# Nanobody substitutions against a MADS-box domain-containing protein

The target is a MADS-box domain-containing protein from Opisthokonta.

Target sequence: KPGKKTRGRVRIKMEFIKDKVRRYTTFSKRKTGIMKKAYELAKLTGTQLMLLVASETGHVYTFATKKLKPMIESAEAKALIEACIS

Starting nanobody (VHH), numbered sequentially along the chain: QVQLVESGGGLVQAGGSLRLSCAVSGRLFSSSDLGWFRQAPGKEREFVATIGIPPDKTLYADSVKGRFTISRDTAKNMVFLQMNSLKIEDTALYYCAVSNSKYTPETGVESFKFYWGQGTQVTVSS

Structure prediction before any mutation:
């Protein structure tokens, strides 16, 4: 197997995943990873950041550092987010 | 499963008043933020009012402040919207909504999802 493909698995193509079960599993893993990276960046460097991930099932996941949390915390902010993604 | 049923809509003259009601599934009522939204034809759904848990904090859209009042009756699992000094611009389908939030301390992640009723029509005539 060439290069960094030593895991014995083909790299995932960057295209929409049609299989619903596989798509949801991929979403869960990738969402968890990006949220962890956001937390680490904020914790290690004191960076102010905000992350918003809306799933196809209508669940919204947010992470925000202290100074940015007011932008996503209120019921009005959540309503605006919902209006945009619905 | 969440069930929300709105009532109290109707036709009213400008300057008049109307009170909307929403019955909410018992389990979600006490643990969720409750609110009202509206959608006029051809427009996006917009926020009107919310009442939090515990019910000590309300928030209103600027367009309705001073005219609309959100309240709840926990014993009856009801949320209400009292609408006074109605304007033609208030004509819309009004939706009751519930949103619960979960916080994961290990990651600092918050998640939420909105659940909606079918809506009740409010029509304000000149």

All structures and binding outcomes here come from computational prediction, and none is measured.

## 1. F112L and F114N

Swap in F112L and F114N, and the binder is predicted to end up far weaker than the starting design. Both positions are in CDR3. Originally, binder F112 forms a backbone hydrogen bond with V60 on a target strand and rests its ring against target V60, K78 and I81. Binder F114 lies against K78 and E82 on a target helix.

Leucine keeps the hydrophobic character with less surface, while asparagine is small and polar. The variant has no reliable modelled pose, so its contacts are unknown. Lost aromatic packing is a reasonable explanation, though the blame can't be divided between the substitutions. Neither is kept.

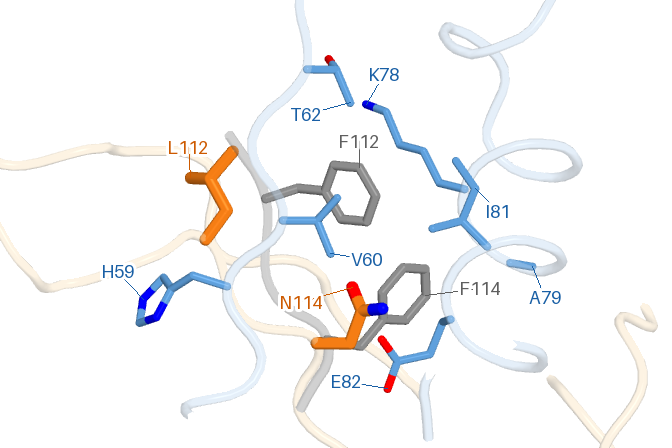
F112L and F114N laid onto the earlier pose near target V60, K78, I81 and E82, with old side chains gray, new ones orange and target residues blue. The close-ups each come from a single predicted structure, whose polar contacts are dashed; some don't hold up in repeat predictions, and the text doesn't count them.

## 2. E110M and F112E

Between the starting design and the E110M/F112E variant, the better predicted binder is the starting design, by a wide margin. Binder E110, also in CDR3, pairs its backbone with target T62 and forms a salt bridge with target K78. Methionine can't supply that charge, and glutamate at 112 puts a carboxylate where a ring meets target V60 and I81.

Again the prediction settles on no dependable pose. Burying a charge among nonpolar side chains is usually costly, which may matter here along with the missing salt bridge. Both substitutions are dropped.

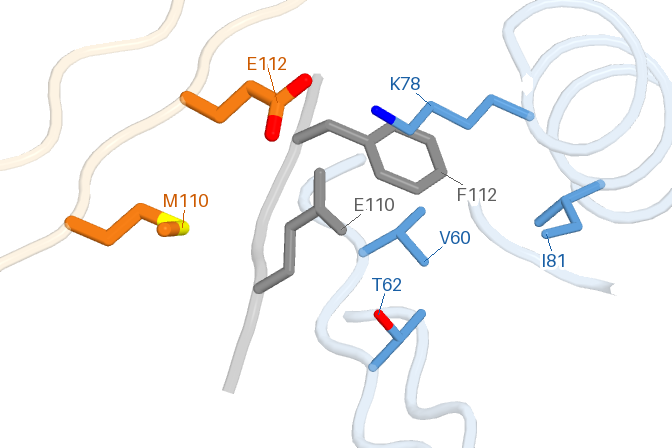
F112E and E110M laid onto the earlier pose, with target V60, T62, K78 and I81.

## 3. T50V

The T50V change is predicted to be neutral for binding. Binder T50 sits in CDR2 against target A75. Valine has nearly the same shape, with a methyl in place of the hydroxyl, and it touches target E76 and A79 as well as A75. Meanwhile, binder V109 loses contact with target Y61. The small gain and loss may cancel, and T50 stays.

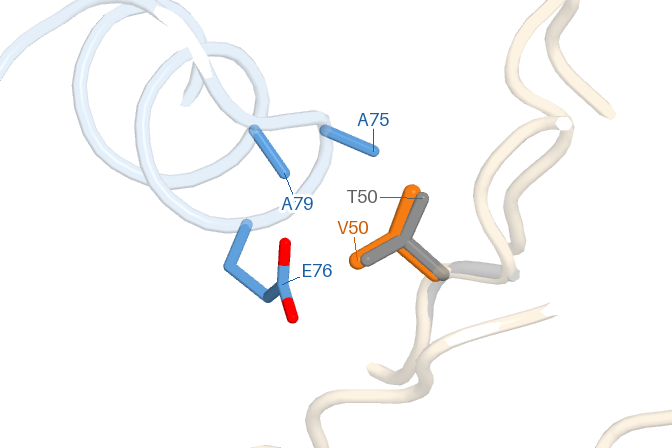
T50V beside target A75, E76 and A79, with the old binder laid onto the new pose.

## 4. V109A and F114H

With V109A and F114H, the binder underperforms the starting design in the prediction. In CDR3, binder V109 covers target M35 and Y61, and alanine has less reach. Histidine preserves a ring at 114, but a smaller, more polar one than the phenylalanine lying on target K78 and E82.

The pose is too uncertain to read new contacts from. Both substitutions reduce nonpolar surface, so either could be responsible, and neither is carried forward.

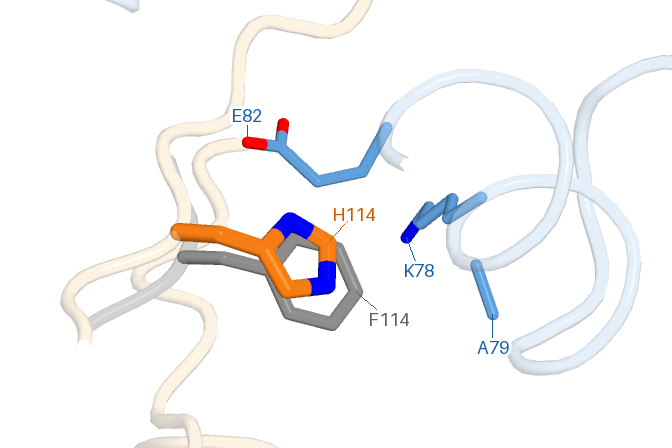
F114H with target K78, A79 and E82.

## 5. V109Y and F112D

The V109Y/F112D variant is predicted to bind the target much worse. Tyrosine asks for considerably more room beside target M35 and Y61 than valine does. Aspartate at 112 replaces the ring against target V60, K78 and I81 with a short, charged group.

No trustworthy pose emerges. Leucine, glutamate and aspartate at binder 112 have now all accompanied large losses, which suggests that the aromatic ring matters, although each came with another substitution. The starting design remains the best design so far.

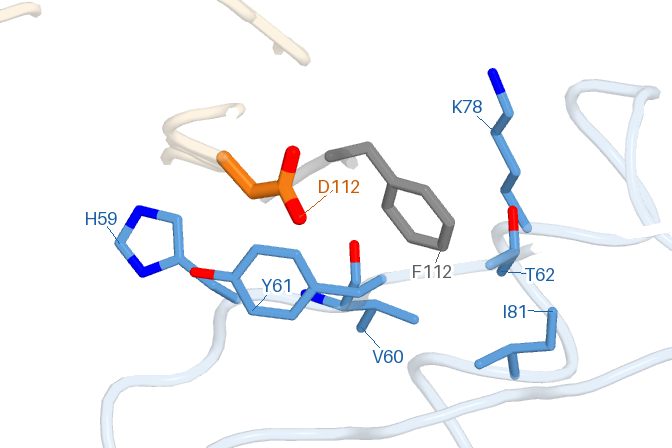
F112D laid onto the earlier pose, with target V60, Y61, K78 and I81.

## 6. F114Y

Next is F114Y alone, and the resulting binder is expected to be about as tight as the best design so far. Tyrosine retains the phenylalanine's contacts with target K78 and E82 and also reaches A79. Keeping the ring probably preserves the packing, while the added hydroxyl has no evident hydrogen-bond partner in this model. The substitution is tolerated but not adopted.

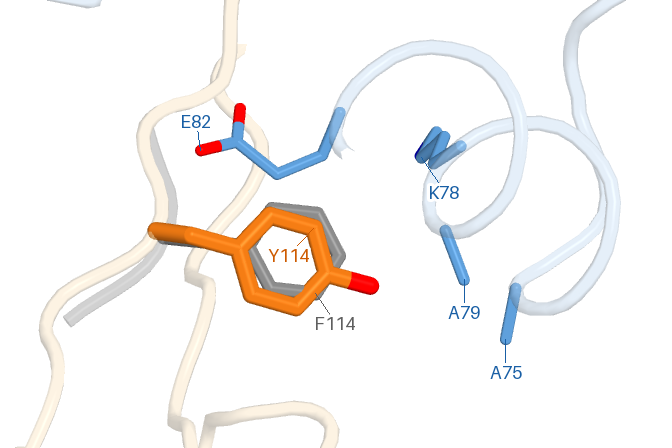
F114Y with target A75, K78, A79 and E82.

## 7. D33S and E110I

Put in D33S and E110I, and the binder comes out weaker in the prediction. Binder D33, in CDR1, only grazes target K78, whereas binder E110 forms a salt bridge with it. Serine and isoleucine remove both negative charges from the neighborhood of that lysine.

Poorer charge complementarity could explain the loss, but the variant's placement is too uncertain to confirm it or to single out a position. Both acidic residues stay.

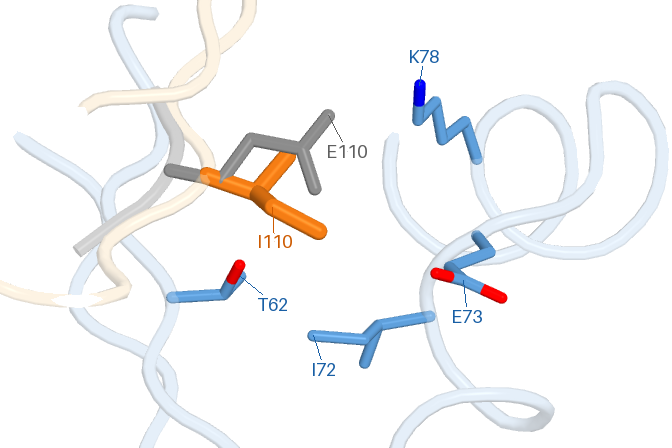
E110I with target T62, I72, E73 and K78.

## 8. S101N

Of the two, the best design so far and the S101N variant, neither is predicted to bind better. Binder S101, in CDR3, hydrogen-bonds to target K78. The longer asparagine only brushes that lysine, and elsewhere binder F114 picks up contact with target A79. The serine's hydrogen bond seems to be dispensable, perhaps because water can readily replace such a partner. S101 is retained.

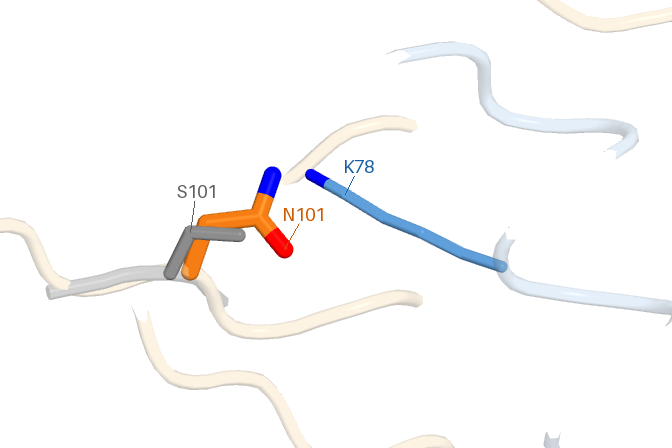
S101N beside target K78.

## 9. L59N and G108V

Together, L59N and G108V are neutral for predicted binding. At binder 59 in CDR2, asparagine touches target E76 just as leucine does. In CDR3, binder G108 has only a glancing contact with target T62 and F63, while valine provides a side chain that settles against target Y39 and F63.

So there is room for a side chain at 108. Its new packing may be worth little, or may be offset by the more polar residue at 59. Neither substitution is kept.

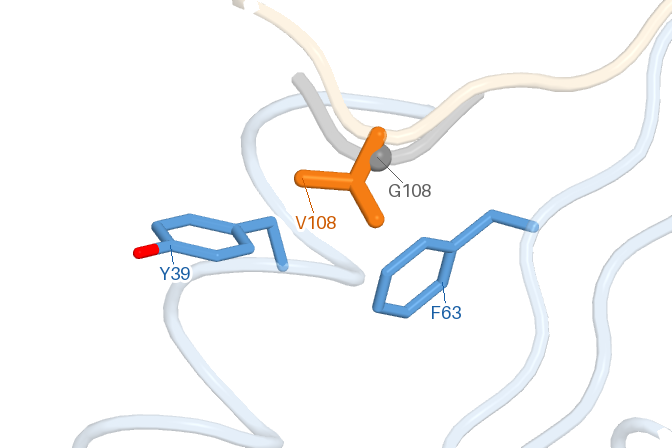
G108V with target Y39 and F63.

## 10. I53T and E110L

Given I53T and E110L, the binder is computed to perform like the best design so far. Binder 53, in CDR2, makes no consistent target contact as either residue. Leucine at 110 gives up the salt bridge to target K78, but it keeps the backbone pairing with T62, adds a further hydrogen bond there and lies against target I72 and E73.

Binder W116 also gains a hydrogen bond to target E82, while binder V109 loses target Y61. The new contacts plausibly make up for the salt bridge, which is evidently replaceable in this setting. The starting design stands.

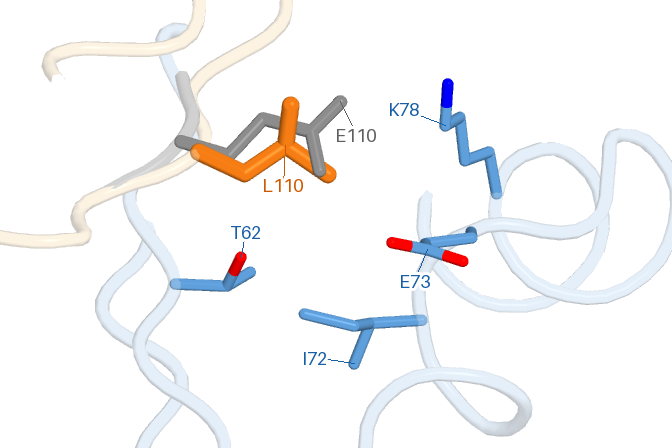
E110L with target T62, I72, E73 and K78.

## 11. L59F

The L59F variant is predicted to bind the target better. Phenylalanine lies on target E76, as leucine does, and the new contacts appear elsewhere: binder framework residue F47 reaches target L80, and binder F114 reaches target A79.

This single substitution earns the credit. A likely reason is that the broader ring helps seat the binder's hydrophobic face against the target helix. The L59F variant becomes the best design so far.

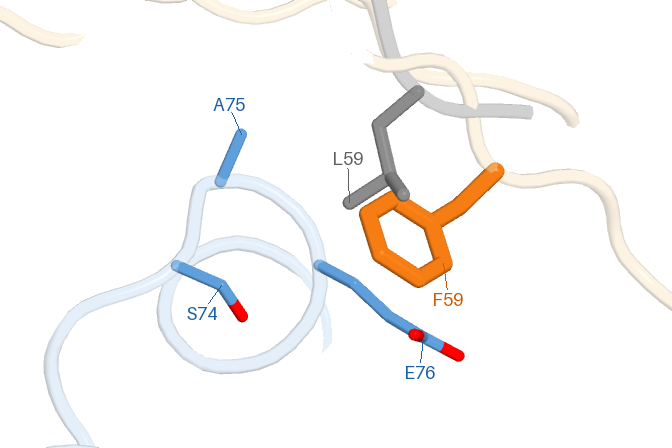
L59F with target S74, A75 and E76.

## 12. S99N and F112W

Now S99N and F112W are added, and the result is a tighter predicted binder than the best design so far. Binder S99, in CDR3, has no lasting target contact, and asparagine only skims target K78. Tryptophan at 112 keeps the backbone bond to target V60 and the packing against V60, K78 and I81, then extends to T62. Binder E110 loses a hydrogen bond to T62, though their backbones remain paired.

The larger ring filling the space between strand and helix is the more persuasive explanation, but N99 may contribute. Both are carried forward.

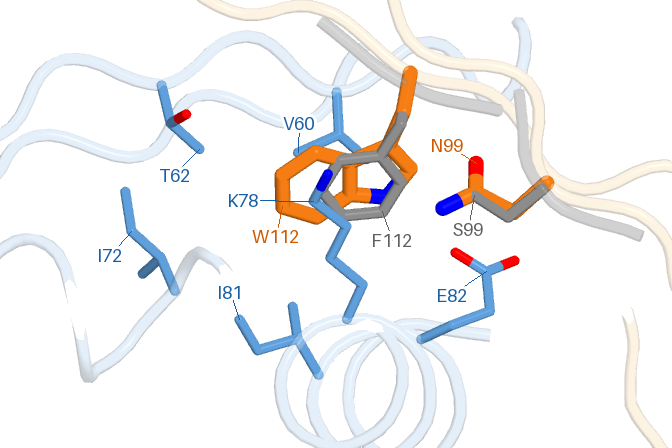
F112W and S99N with target V60, T62, I72, K78, I81 and E82.

## 13. D33S and E110L

Introduce D33S and E110L, and the binder ends up much weaker by prediction. Binder D33 now rests on target A75, which serine hardly reaches. L110 again trades the K78 salt bridge for contact with target I72 and E73, while staying hydrogen-bonded to T62. Binder S31 and N99 gain contacts with K78, but binder F47 loses target L80 and F114 loses target A79.

Those lost contacts are the ones that arrived with L59F. Since E110L was tolerated in design 10 and D33S also appeared in the weaker design 7, suspicion falls on losing D33, or both acids together. The background has changed too, so this remains an inference. Neither substitution is kept.

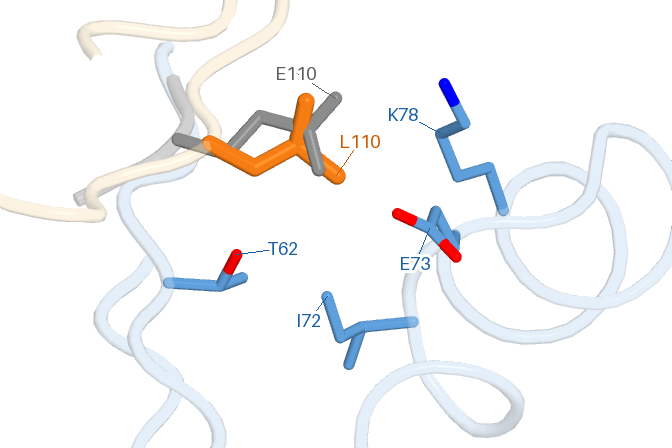
E110L near target T62, I72, E73 and K78.

## 14. F114K

Comparing the best design so far with its F114K variant, the prediction strongly prefers the former. Binder F114 spans target K78, A79 and E82. Lysine touches only E82, and forms no salt bridge with it. The losses spread to the binder framework, where F37 leaves target A79, F47 leaves L80 and W116 leaves E82.

The ring appears to support a whole patch of packing along the helix, which a flexible, charged chain can't do. Repulsion from target K78 may add to the cost. F114 stays.

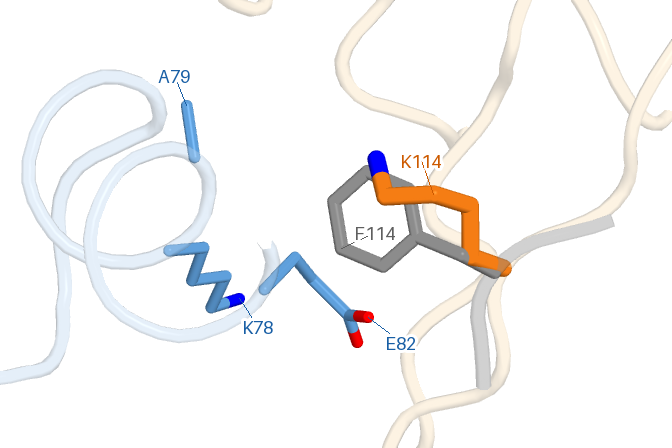
F114K with target K78, A79 and E82.

## 15. G108E and F114Y

The combination of G108E and F114Y helps predicted binding. Where glycine offers almost nothing, binder E108 lies against target Y39 and F63 and forms a salt bridge with target K43. Binder Y114 gives up contact with target K78, keeps A79 and E82, and hydrogen-bonds to the A79 backbone. Binder F59 also reaches target L80, while W112 loses target T62.

F114Y alone was neutral in design 6, and valine at 108 reached the same aromatic residues without a net gain in design 9. That points toward the salt bridge, but the tyrosine's hydrogen bond is also new, so the credit can't be assigned. Both substitutions join the best design so far.

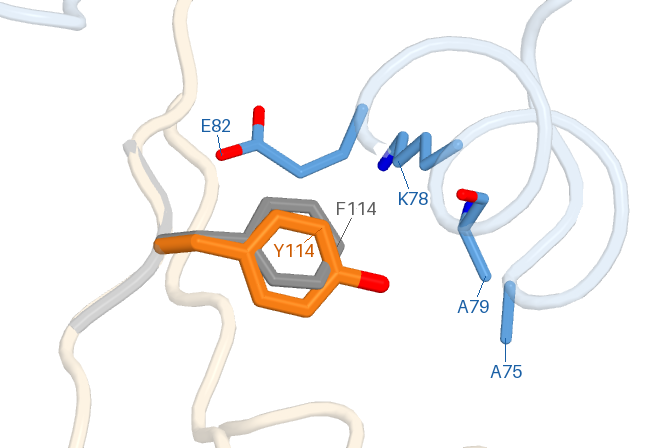
F114Y near target A75, K78, A79 and E82.

## 16. F59L and Y114W

With F59L and Y114W, the binder is expected to underperform the best design so far by a large margin. Leucine at 59 keeps target E76 but loses L80, and binder F47 loses L80 as well. Tryptophan at 114 covers target K78, A79 and E82, and its hydrogen bond goes to the backbone of K78 instead of A79.

Position 114 still looks well engaged, so the uncovered L80 is the more obvious suspect, though this pair alone can't establish that. Both substitutions are discarded.

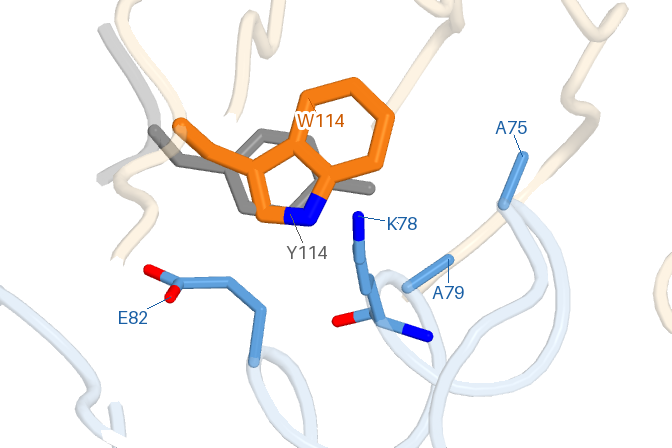
Y114W with target A75, K78, A79 and E82.

## 17. F59L

The F59L variant is predicted to bind the target far worse. Leucine still touches target E76, but binder positions 59 and 47 both lose target L80, and binder Y114 loses its hydrogen bond to the A79 backbone.

This reversion is enough to produce a large loss, so design 16 says little against tryptophan at 114. Together with design 11, it suggests that F59 helps position its neighbors along the helix. F59 is retained.

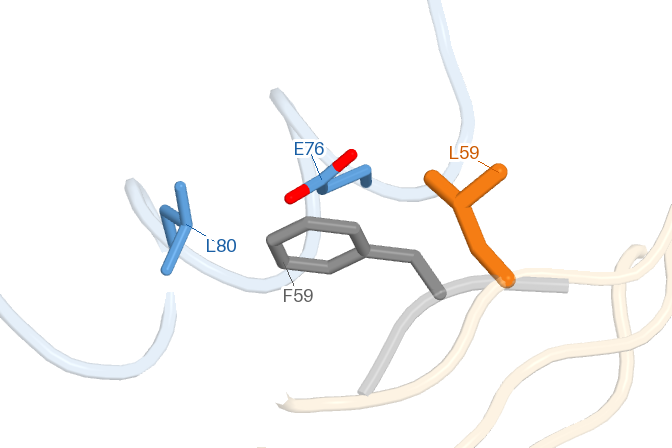
F59L with target E76 and L80.

## What this target wants from a binder

The best design overall is design 15, which carries L59F, S99N, G108E, F112W and F114Y and is predicted to bind far better than the start.

Final sequence: QVQLVESGGGLVQAGGSLRLSCAVSGRLFSSSDLGWFRQAPGKEREFVATIGIPPDKTFYADSVKGRFTISRDTAKNMVFLQMNSLKIEDTALYYCAVNNSKYTPETEVESWKYYWGQGTQVTVSS

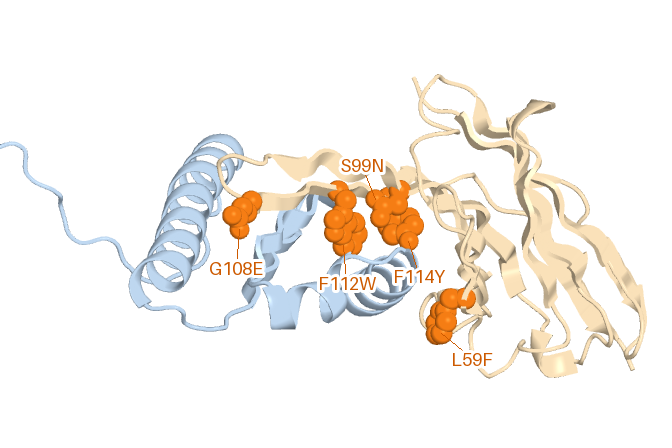
The whole final complex, with the target pale blue, the binder pale orange and side chains that differ from the start as orange spheres.

The predictions favor a CDR3 that runs along the target strand, with the backbones of binder 110 and 112 paired to target T62 and V60, and binder K113 hydrogen-bonded to the T57 backbone. They favor a large aromatic at 112, against target V60, K78 and I81, with tryptophan in the best design.

Along the target helix from A75 to A83, the models favor broad aromatic coverage. Phenylalanine at binder 59 has the clearest support, working with F47 over target L80. Phenylalanine or tyrosine suits 114, against target A79 and E82, with framework F37 and W116 alongside.

Acidic residues appear useful near the target's lysines: binder E108 meets K43, and E110 meets K78, although leucine can stand in at 110 in one setting. Binder D33 and V109 seem worth keeping, while the conservative swaps at 50 and 101 make little predicted difference.

The predictions argue most directly against lysine at 114 and against shrinking F59 to leucine. With less certainty, because the substitutions came in pairs, they also disfavor smaller or acidic residues at 112, small polar residues at 114, and removing the charges at 33 and 110 together.